Side-chain replacements in a nanobody against a FeoA domain protein

The target is a bacterial FeoA domain protein: MPLNLADINTDYTIQKICGNEDDRHHLETLGFIEGATIRIVSVLFGSYIVRIKESKIGINQAFAKMIIVQT

Starting nanobody (sequential numbering, not an antibody scheme): QVQLAESGGGLVQAGGSLRLSCAASGRTSSLYVMGWFRQAPGKERDFVAGIDLSDGDTYYADSVKGRFTITRDNYKNTLYLQMDSLKPEDTAVYYCKGVRWLPGGYGVRPVWGQGTLVTVSS

A model of the two together, with the target as the first chain:
């Protein structure tokens, strides 16, 4: 399930990261990796504020849909 | 402000096909992503397929890849799920979900249909 279809304030496990090599590497360096727990904390002006590991990170919708989570 | 209505469920034999429809009404321009979910008796609601309404990118659960196809008719504001090569394990209530932008950019809200029952007999 792409993250932008997921519920807010709900914990999910990352299944995989999609997209081109540069985008995948960028997301992986921020901690978006298979098996990590992610939660959408809020969505403001098209930006997804997510909690990953213990950090809150803002990502746009294009990056959010690259993050595939388990249901 | 947005309503979803599923249709097209029914009883079908294994190996058969069904096409589900989800008609969206109201302030549908605020929808940016839609998908299908299903719930078998005694189980949690599982993701089936999704579509990004801005670029048409599609997403499938591994269990349905190659058998199910999600599409959208932009003029009718209708989401479709073509289900081919149906199996008894596909038996479930199928739900349409949309996610919409809230006014002013302060969040998003999901909307769900009431569901349509699909029964696949062996």
């Amino acid at each position: 399930m792409p993250l932008n279809l997921a519920d807010i304030n709900t914990d999910y496990t990352i299944q995989k990261i999609c997209g081109n090599e540069d985008d995948r590497h960028h997301l992986e360096t921020l901690g978006f990796i298979e098996g990590a727990t992610i939660r959408i904390v809020s969505v403001l002006f098209g930006s997804y504020i997510v909690r990953i590991k213990e950090s809150k990170i803002g990502i746009n919708q294009a990056f959010a849909k690259m993050i595939i989570v388990q249901t | 402000q947005v309503q979803l209505a599923e249709s097209g469920g029914g009883l079908v034999q294994a190996g058969g096909s069904l096409r589900l429809s989800c008609a969206a009404s109201g302030r549908t321009s605020s929808l940016y992503v839609m998908g299908w979910f299903r719930q078998a008796p005694g189980k949690e609601r599982d993701f089936v397929a999704g579509i990004d309404l801005s670029d048409g990118d599609t997403y499938y659960a591994d269990s349905v890849k190659g058998r199910f196809t999600i599409t959208r008719d932009n003029y009718k504001n209708t989401l479709y799920l073509q289900m081919d090569s149906l199996k008894p394990e596909d038996t479930a209530v199928y739900y349409c979900k949309g996610v919409r932008w809230l006014p002013g950019g302060y969040g998003v809200r999901p909307v769900w249909g009431q569901g349509t029952l699909v029964t696949v007999s062996s």

All structures and binding outcomes here are computed, not measured.

1. G107K and V108G sit in the binder's CDR3, where Gly107 makes a backbone hydrogen bond to target Val43 and Val108 packs against it. Here's my read on the pair: probably a loss in predicted affinity, so the starting design stays. Lys107 keeps the bond and reaches target Ala6 and Ile8, but Gly108 holds nothing steadily, and binder Tyr32 loses target Tyr48 and Gln61. The new contacts may not repay those losses.

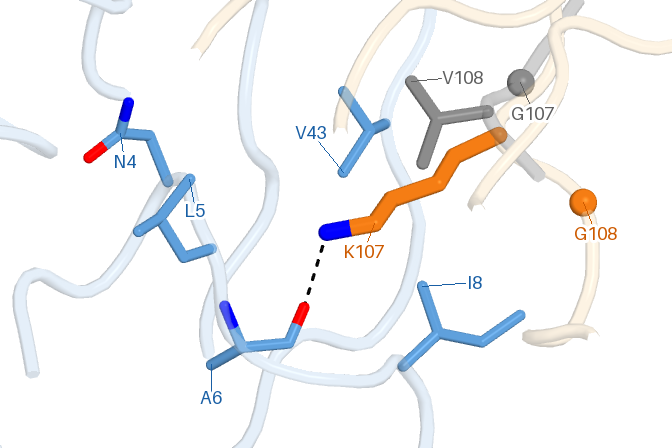
G107K and V108G near target Ala6, Ile8 and Val43, with old side chains gray, new ones orange and target residues blue. Each close-up shows one of several predicted models, with close polar atoms joined by dashes; the text goes by what most predictions agree on, which may be fewer bonds.

2. V99A and P110V replace a CDR3 valine resting on target Leu5 and a proline grazing target Asp7. When they are introduced, predicted binding declines sharply. The model finds no reliable complex. Alanine may be too short to cover Leu5, though losing the rigid proline could also matter.

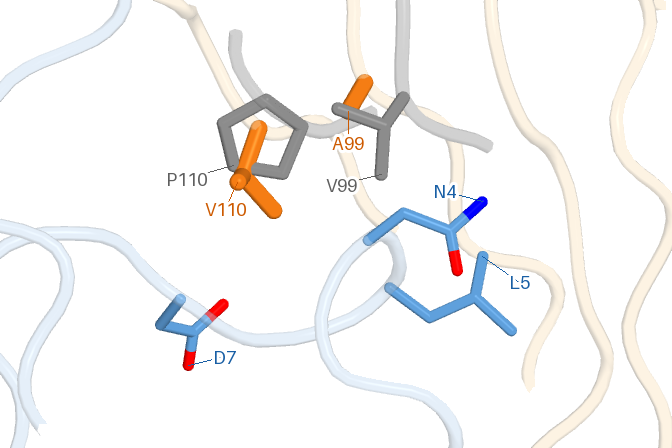
V99A and P110V near target Leu5 and Asp7.

3. D52E lengthens a CDR2 side chain salt-bridged to target Lys65, while Y106W enlarges a CDR3 ring lying on target Phe45. Together they probably impair binding severely, as modelled. No convincing binding mode remains. Both keep their chemical character, so size is a suspect, but I can't say at which site.

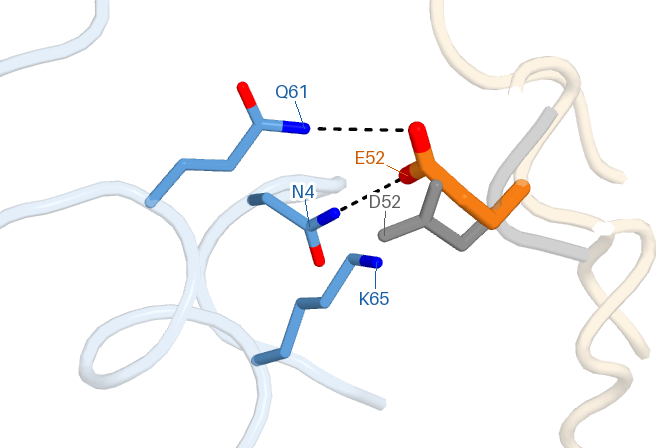
D52E near target Gln61 and Lys65.

4. D57S and Y59V are in CDR2, where Asp57 pairs with target Lys65 and Tyr59 covers target Pro2 and Ile68. The mutant's predicted classification is affinity-enhancing, and it becomes the best design so far. Ser57 hydrogen-bonds to that lysine, while Val59 touches only Pro2. With binder Asp52 and Asp55 already there, more negative charge may be unnecessary, but the contacts don't explain the gain.

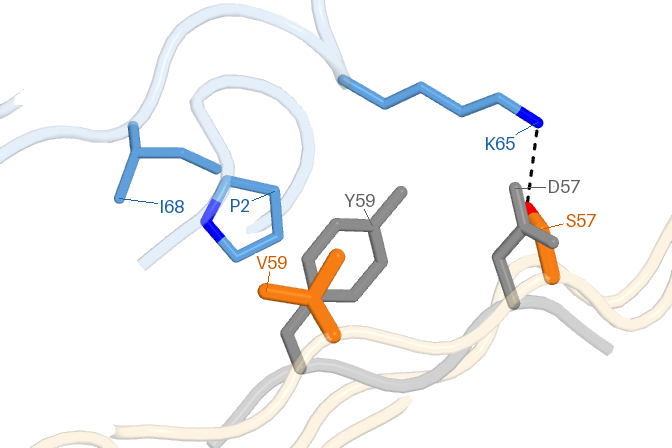
D57S and Y59V near target Pro2, Lys65 and Ile68.

5. G50V adds a side chain to a CDR2 glycine that just brushes target Leu5. My read from the prediction: probably a large loss in affinity. The nanobody no longer docks reliably, perhaps because there is little spare room beside Leu5.

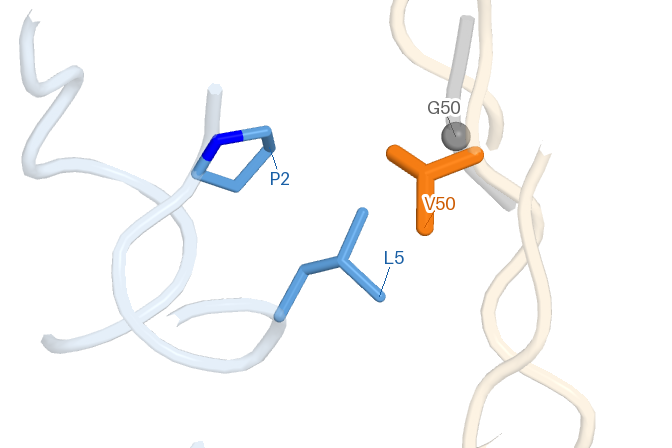
G50V near target Pro2 and Leu5.

6. G105F replaces a CDR3 glycine whose backbone hydrogen-bonds to that of target Phe45. When it enters the best design so far, modelled binding drops steeply. No trustworthy complex emerges. Glycine tolerates tight spaces and unusual backbone angles, and the loop may need either to make that bond.

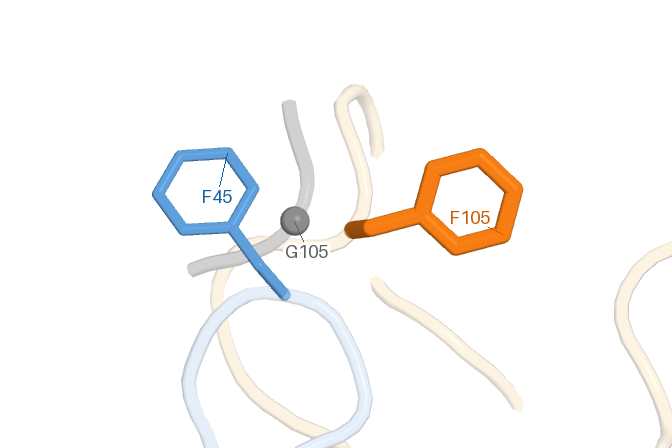
G105F beside target Phe45.

7. W101V and P110T replace the CDR3 tryptophan lying on target Gly46 and Gln61 and the proline at the edge of target Asp7. The pair probably weakens predicted binding a great deal. Val101 has no lasting contact, and Thr110 only skims target Ala6 and Asp7. Losing the broad indole surface is the likelier cause, though it isn't tested alone.

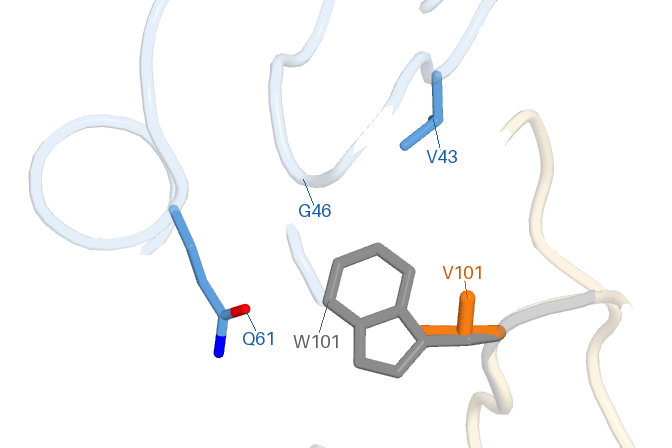
W101V near target Val43, Gly46 and Gln61.

8. M34Y alters a CDR1 residue in slight contact with target Leu5, and G107K again replaces the glycine bonded to target Val43. The computed classification is strongly affinity-reducing. The binding mode becomes uncertain. Since Lys107 still docks in mutant 1, I suspect Tyr34, at a position that usually points into a nanobody's core.

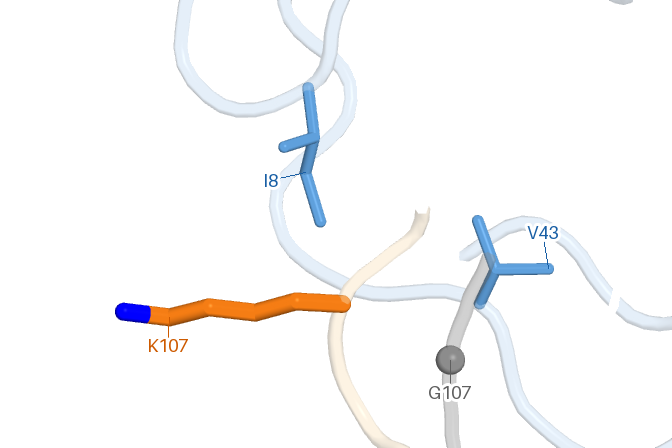
G107K near target Ile8 and Val43.

9. G105F and V108A replace the CDR3 glycine bonded to target Phe45 and the valine resting on target Val43. Here I read the prediction as a major loss in affinity. The model can't settle on a complex. G105F does that alone, so we learn little about alanine at 108.

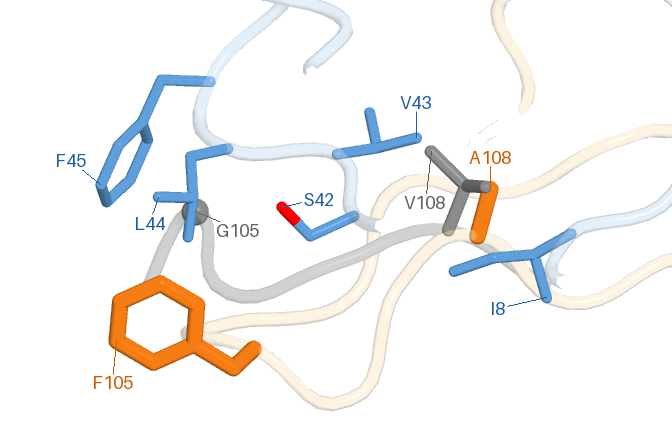
G105F and V108A near target Val43, Leu44 and Phe45.

10. P110R puts a positive charge where the CDR3 proline grazes target Asp7. With it in the best design so far, predicted binding declines. Arg110 forms a salt bridge with Asp7 and hydrogen-bonds to the backbone of target Ala6, but binder Val99 comes off target Leu5. Exposed polar contacts may be worth less than that hydrophobic packing or the proline's stiffness.

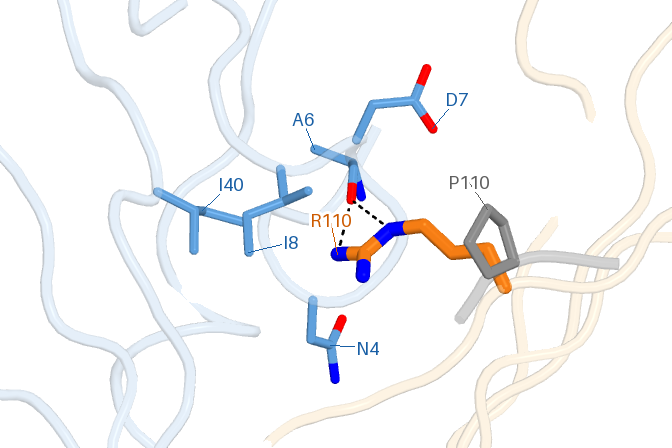
P110R near target Ala6 and Asp7.

11. V33H replaces a CDR1 valine against target Asn4 and Leu5. K97Y removes a CDR3 lysine that bonds to that leucine's backbone and pairs with target Asp7. The combination probably impairs modelled binding badly. No dependable placement is found. Tyrosine cannot supply the salt bridge and histidine may fit poorly, so either could be responsible.

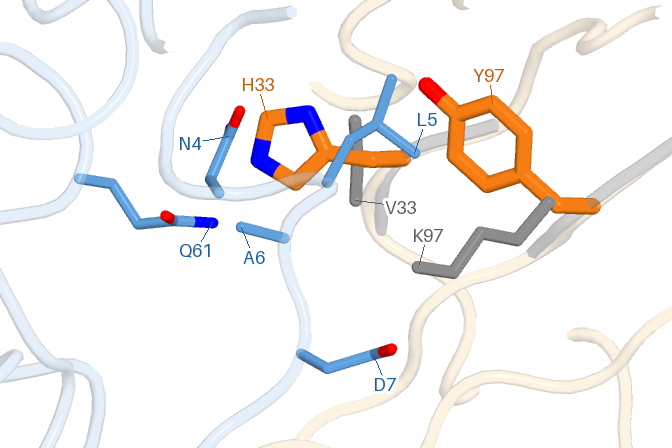
V33H and K97Y laid onto the earlier design's pose, near target Asn4, Leu5 and Asp7.

12. V33S makes the CDR1 contact with target Asn4 and Leu5 smaller and polar, while D55E extends a CDR2 partner of target Lys65. Predicted classification for this mutant: heavily affinity-reducing. Docking is unreliable. Serine offers less hydrophobic surface and glutamate may misplace the charge, but their effects can't be separated.

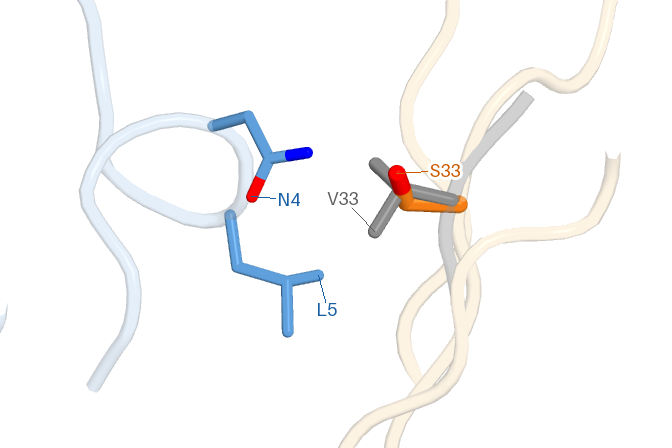
V33S laid onto the earlier design's pose, near target Asn4 and Leu5.

13. G104Y and G105I replace neighboring CDR3 glycines, the first brushing target Phe45 and the second bonded to its backbone. My read is that computed affinity probably falls a long way. No credible complex forms. This fits a turn that needs glycine at 105, without telling us what 104 tolerates.

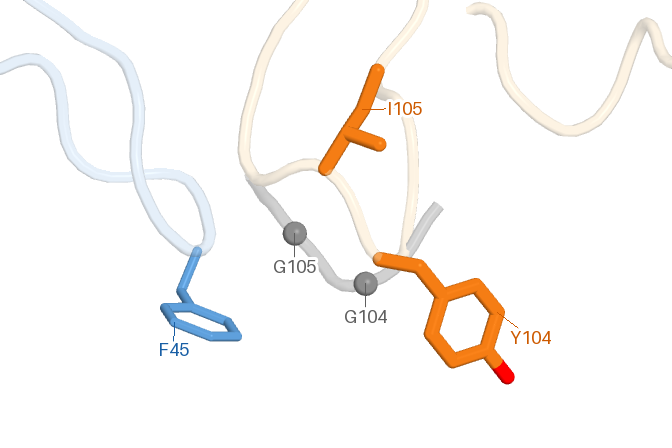
G104Y and G105I laid onto the earlier design's pose, beside target Phe45.

14. V33L enlarges the side chain on target Asn4 and Leu5, and G105V replaces the glycine bonded to target Phe45. When both are introduced, expected binding declines drastically. The model again gives no firm placement. Every replacement tried at 105 accompanies this result, so leucine at 33 may not be the cause.

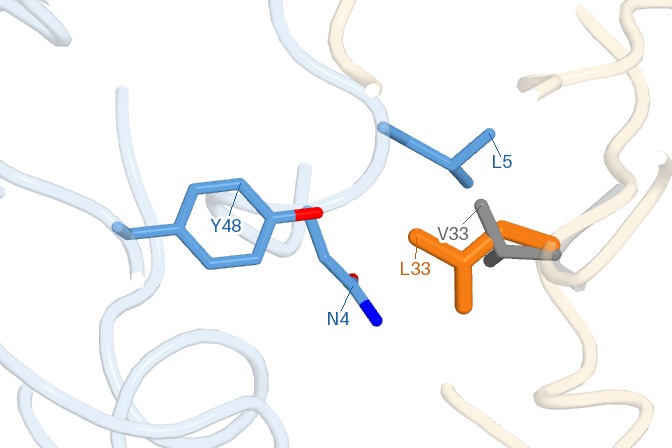
V33L laid onto the earlier design's pose, near target Asn4, Leu5 and Tyr48.

15. V108I adds a carbon to the CDR3 side chain resting on target Val43. It probably improves binding, according to the prediction, and is carried forward. Ile108 keeps Val43 and reaches target Ile8, while binder Tyr106 picks up target Leu44. Isoleucine seems to fill this hydrophobic patch better, consistent with the poorer glycine and alanine mutants.

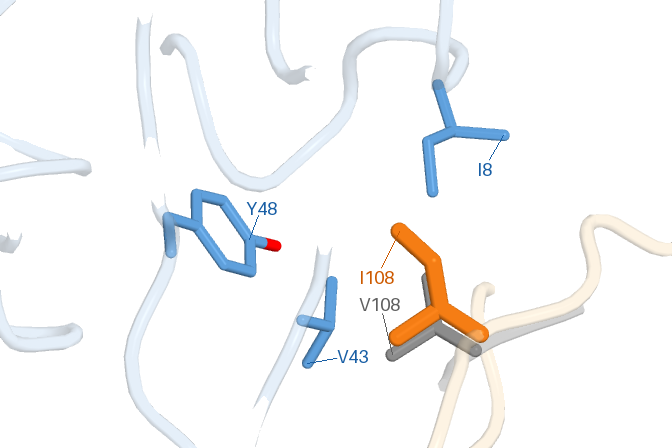
V108I near target Ile8, Val43 and Tyr48.

16. V59I lengthens the CDR2 residue on target Pro2, and Y106F strips the hydroxyl from the CDR3 ring on target Leu44 and Phe45. The mutant is classed as affinity-enhancing by the model, and both replacements stay. Ile59 regains target Ile68, Phe106 keeps the tyrosine's partners, and binder Ile108 now reaches target Tyr48. Better nonpolar packing is plausible, though neither replacement earns the credit alone.

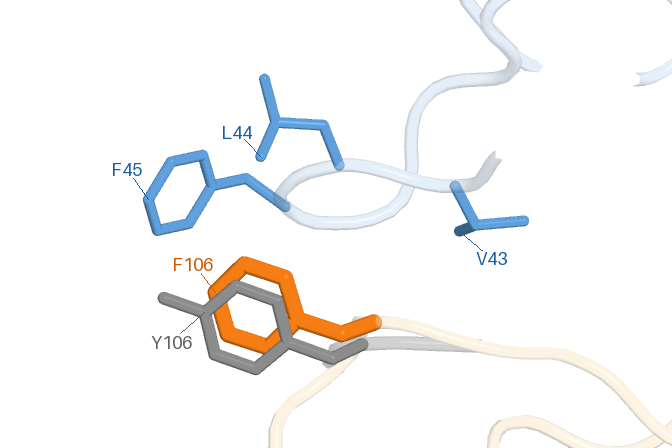
Y106F near target Val43, Leu44 and Phe45.

17. G50V is tried on this updated background, where Gly50 still just brushes target Leu5. My read: probably a large loss in predicted affinity, so mutant 16 stays. This time the nanobody docks, with Val50 on target Pro2 and Leu5. Despite some gains elsewhere, binder Val33 loses target Asn4 and Ile108 loses target Tyr48, suggesting that the added bulk shifts the fit.

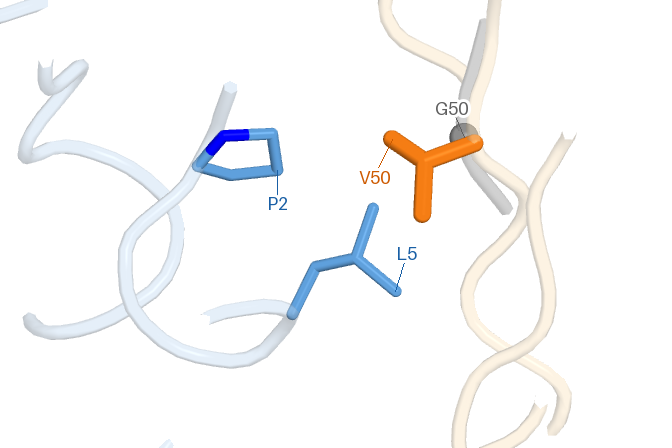
G50V near target Pro2 and Leu5.

The best design overall is mutant 16, which carries D57S, Y59I, Y106F and V108I and is predicted to bind far better than the start: QVQLAESGGGLVQAGGSLRLSCAASGRTSSLYVMGWFRQAPGKERDFVAGIDLSDGSTIYADSVKGRFTITRDNYKNTLYLQMDSLKPEDTAVYYCKGVRWLPGGFGIRPVWGQGTLVTVSS

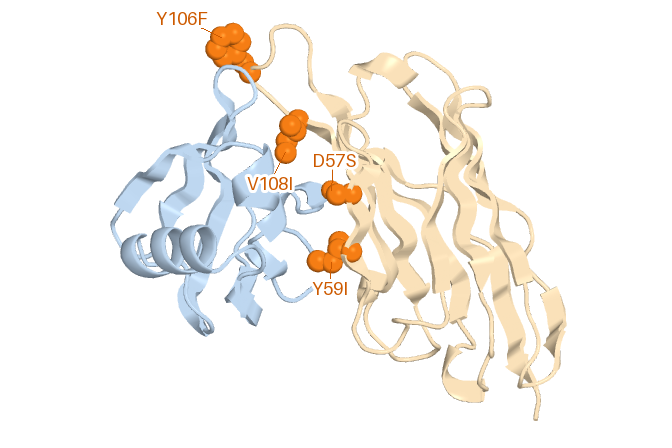
The final complex, with the target pale blue, the binder pale orange and side chains that differ from the start as orange spheres.

The predictions favor closely fitted hydrophobic side chains. Around target Met1, Pro2 and Leu5, that means binder Phe37, Phe47, Val33 and Val99, with Ile59 bridging target Pro2 and Ile68. Across target Ile8, Val43 to Gly46 and Tyr48, it means a broad ring at binder 101, phenylalanine at 106 and isoleucine at 108.

On the polar side, the favored design keeps binder Lys97 on target Asp7 and binder Tyr32 hydrogen-bonded to target Tyr48. It meets target Lys65 with Asp52, Asp55 and a neutral Ser57. Many of these residues are changed only in pairs or not at all, so their individual importance is uncertain.

The predictions argue most clearly against added bulk at binder Gly50 and Gly105, and against arginine at 110 despite its salt bridge. More tentatively, they discourage shrinking binder residues 99, 101 and 108 or lengthening the aspartates at 52 and 55.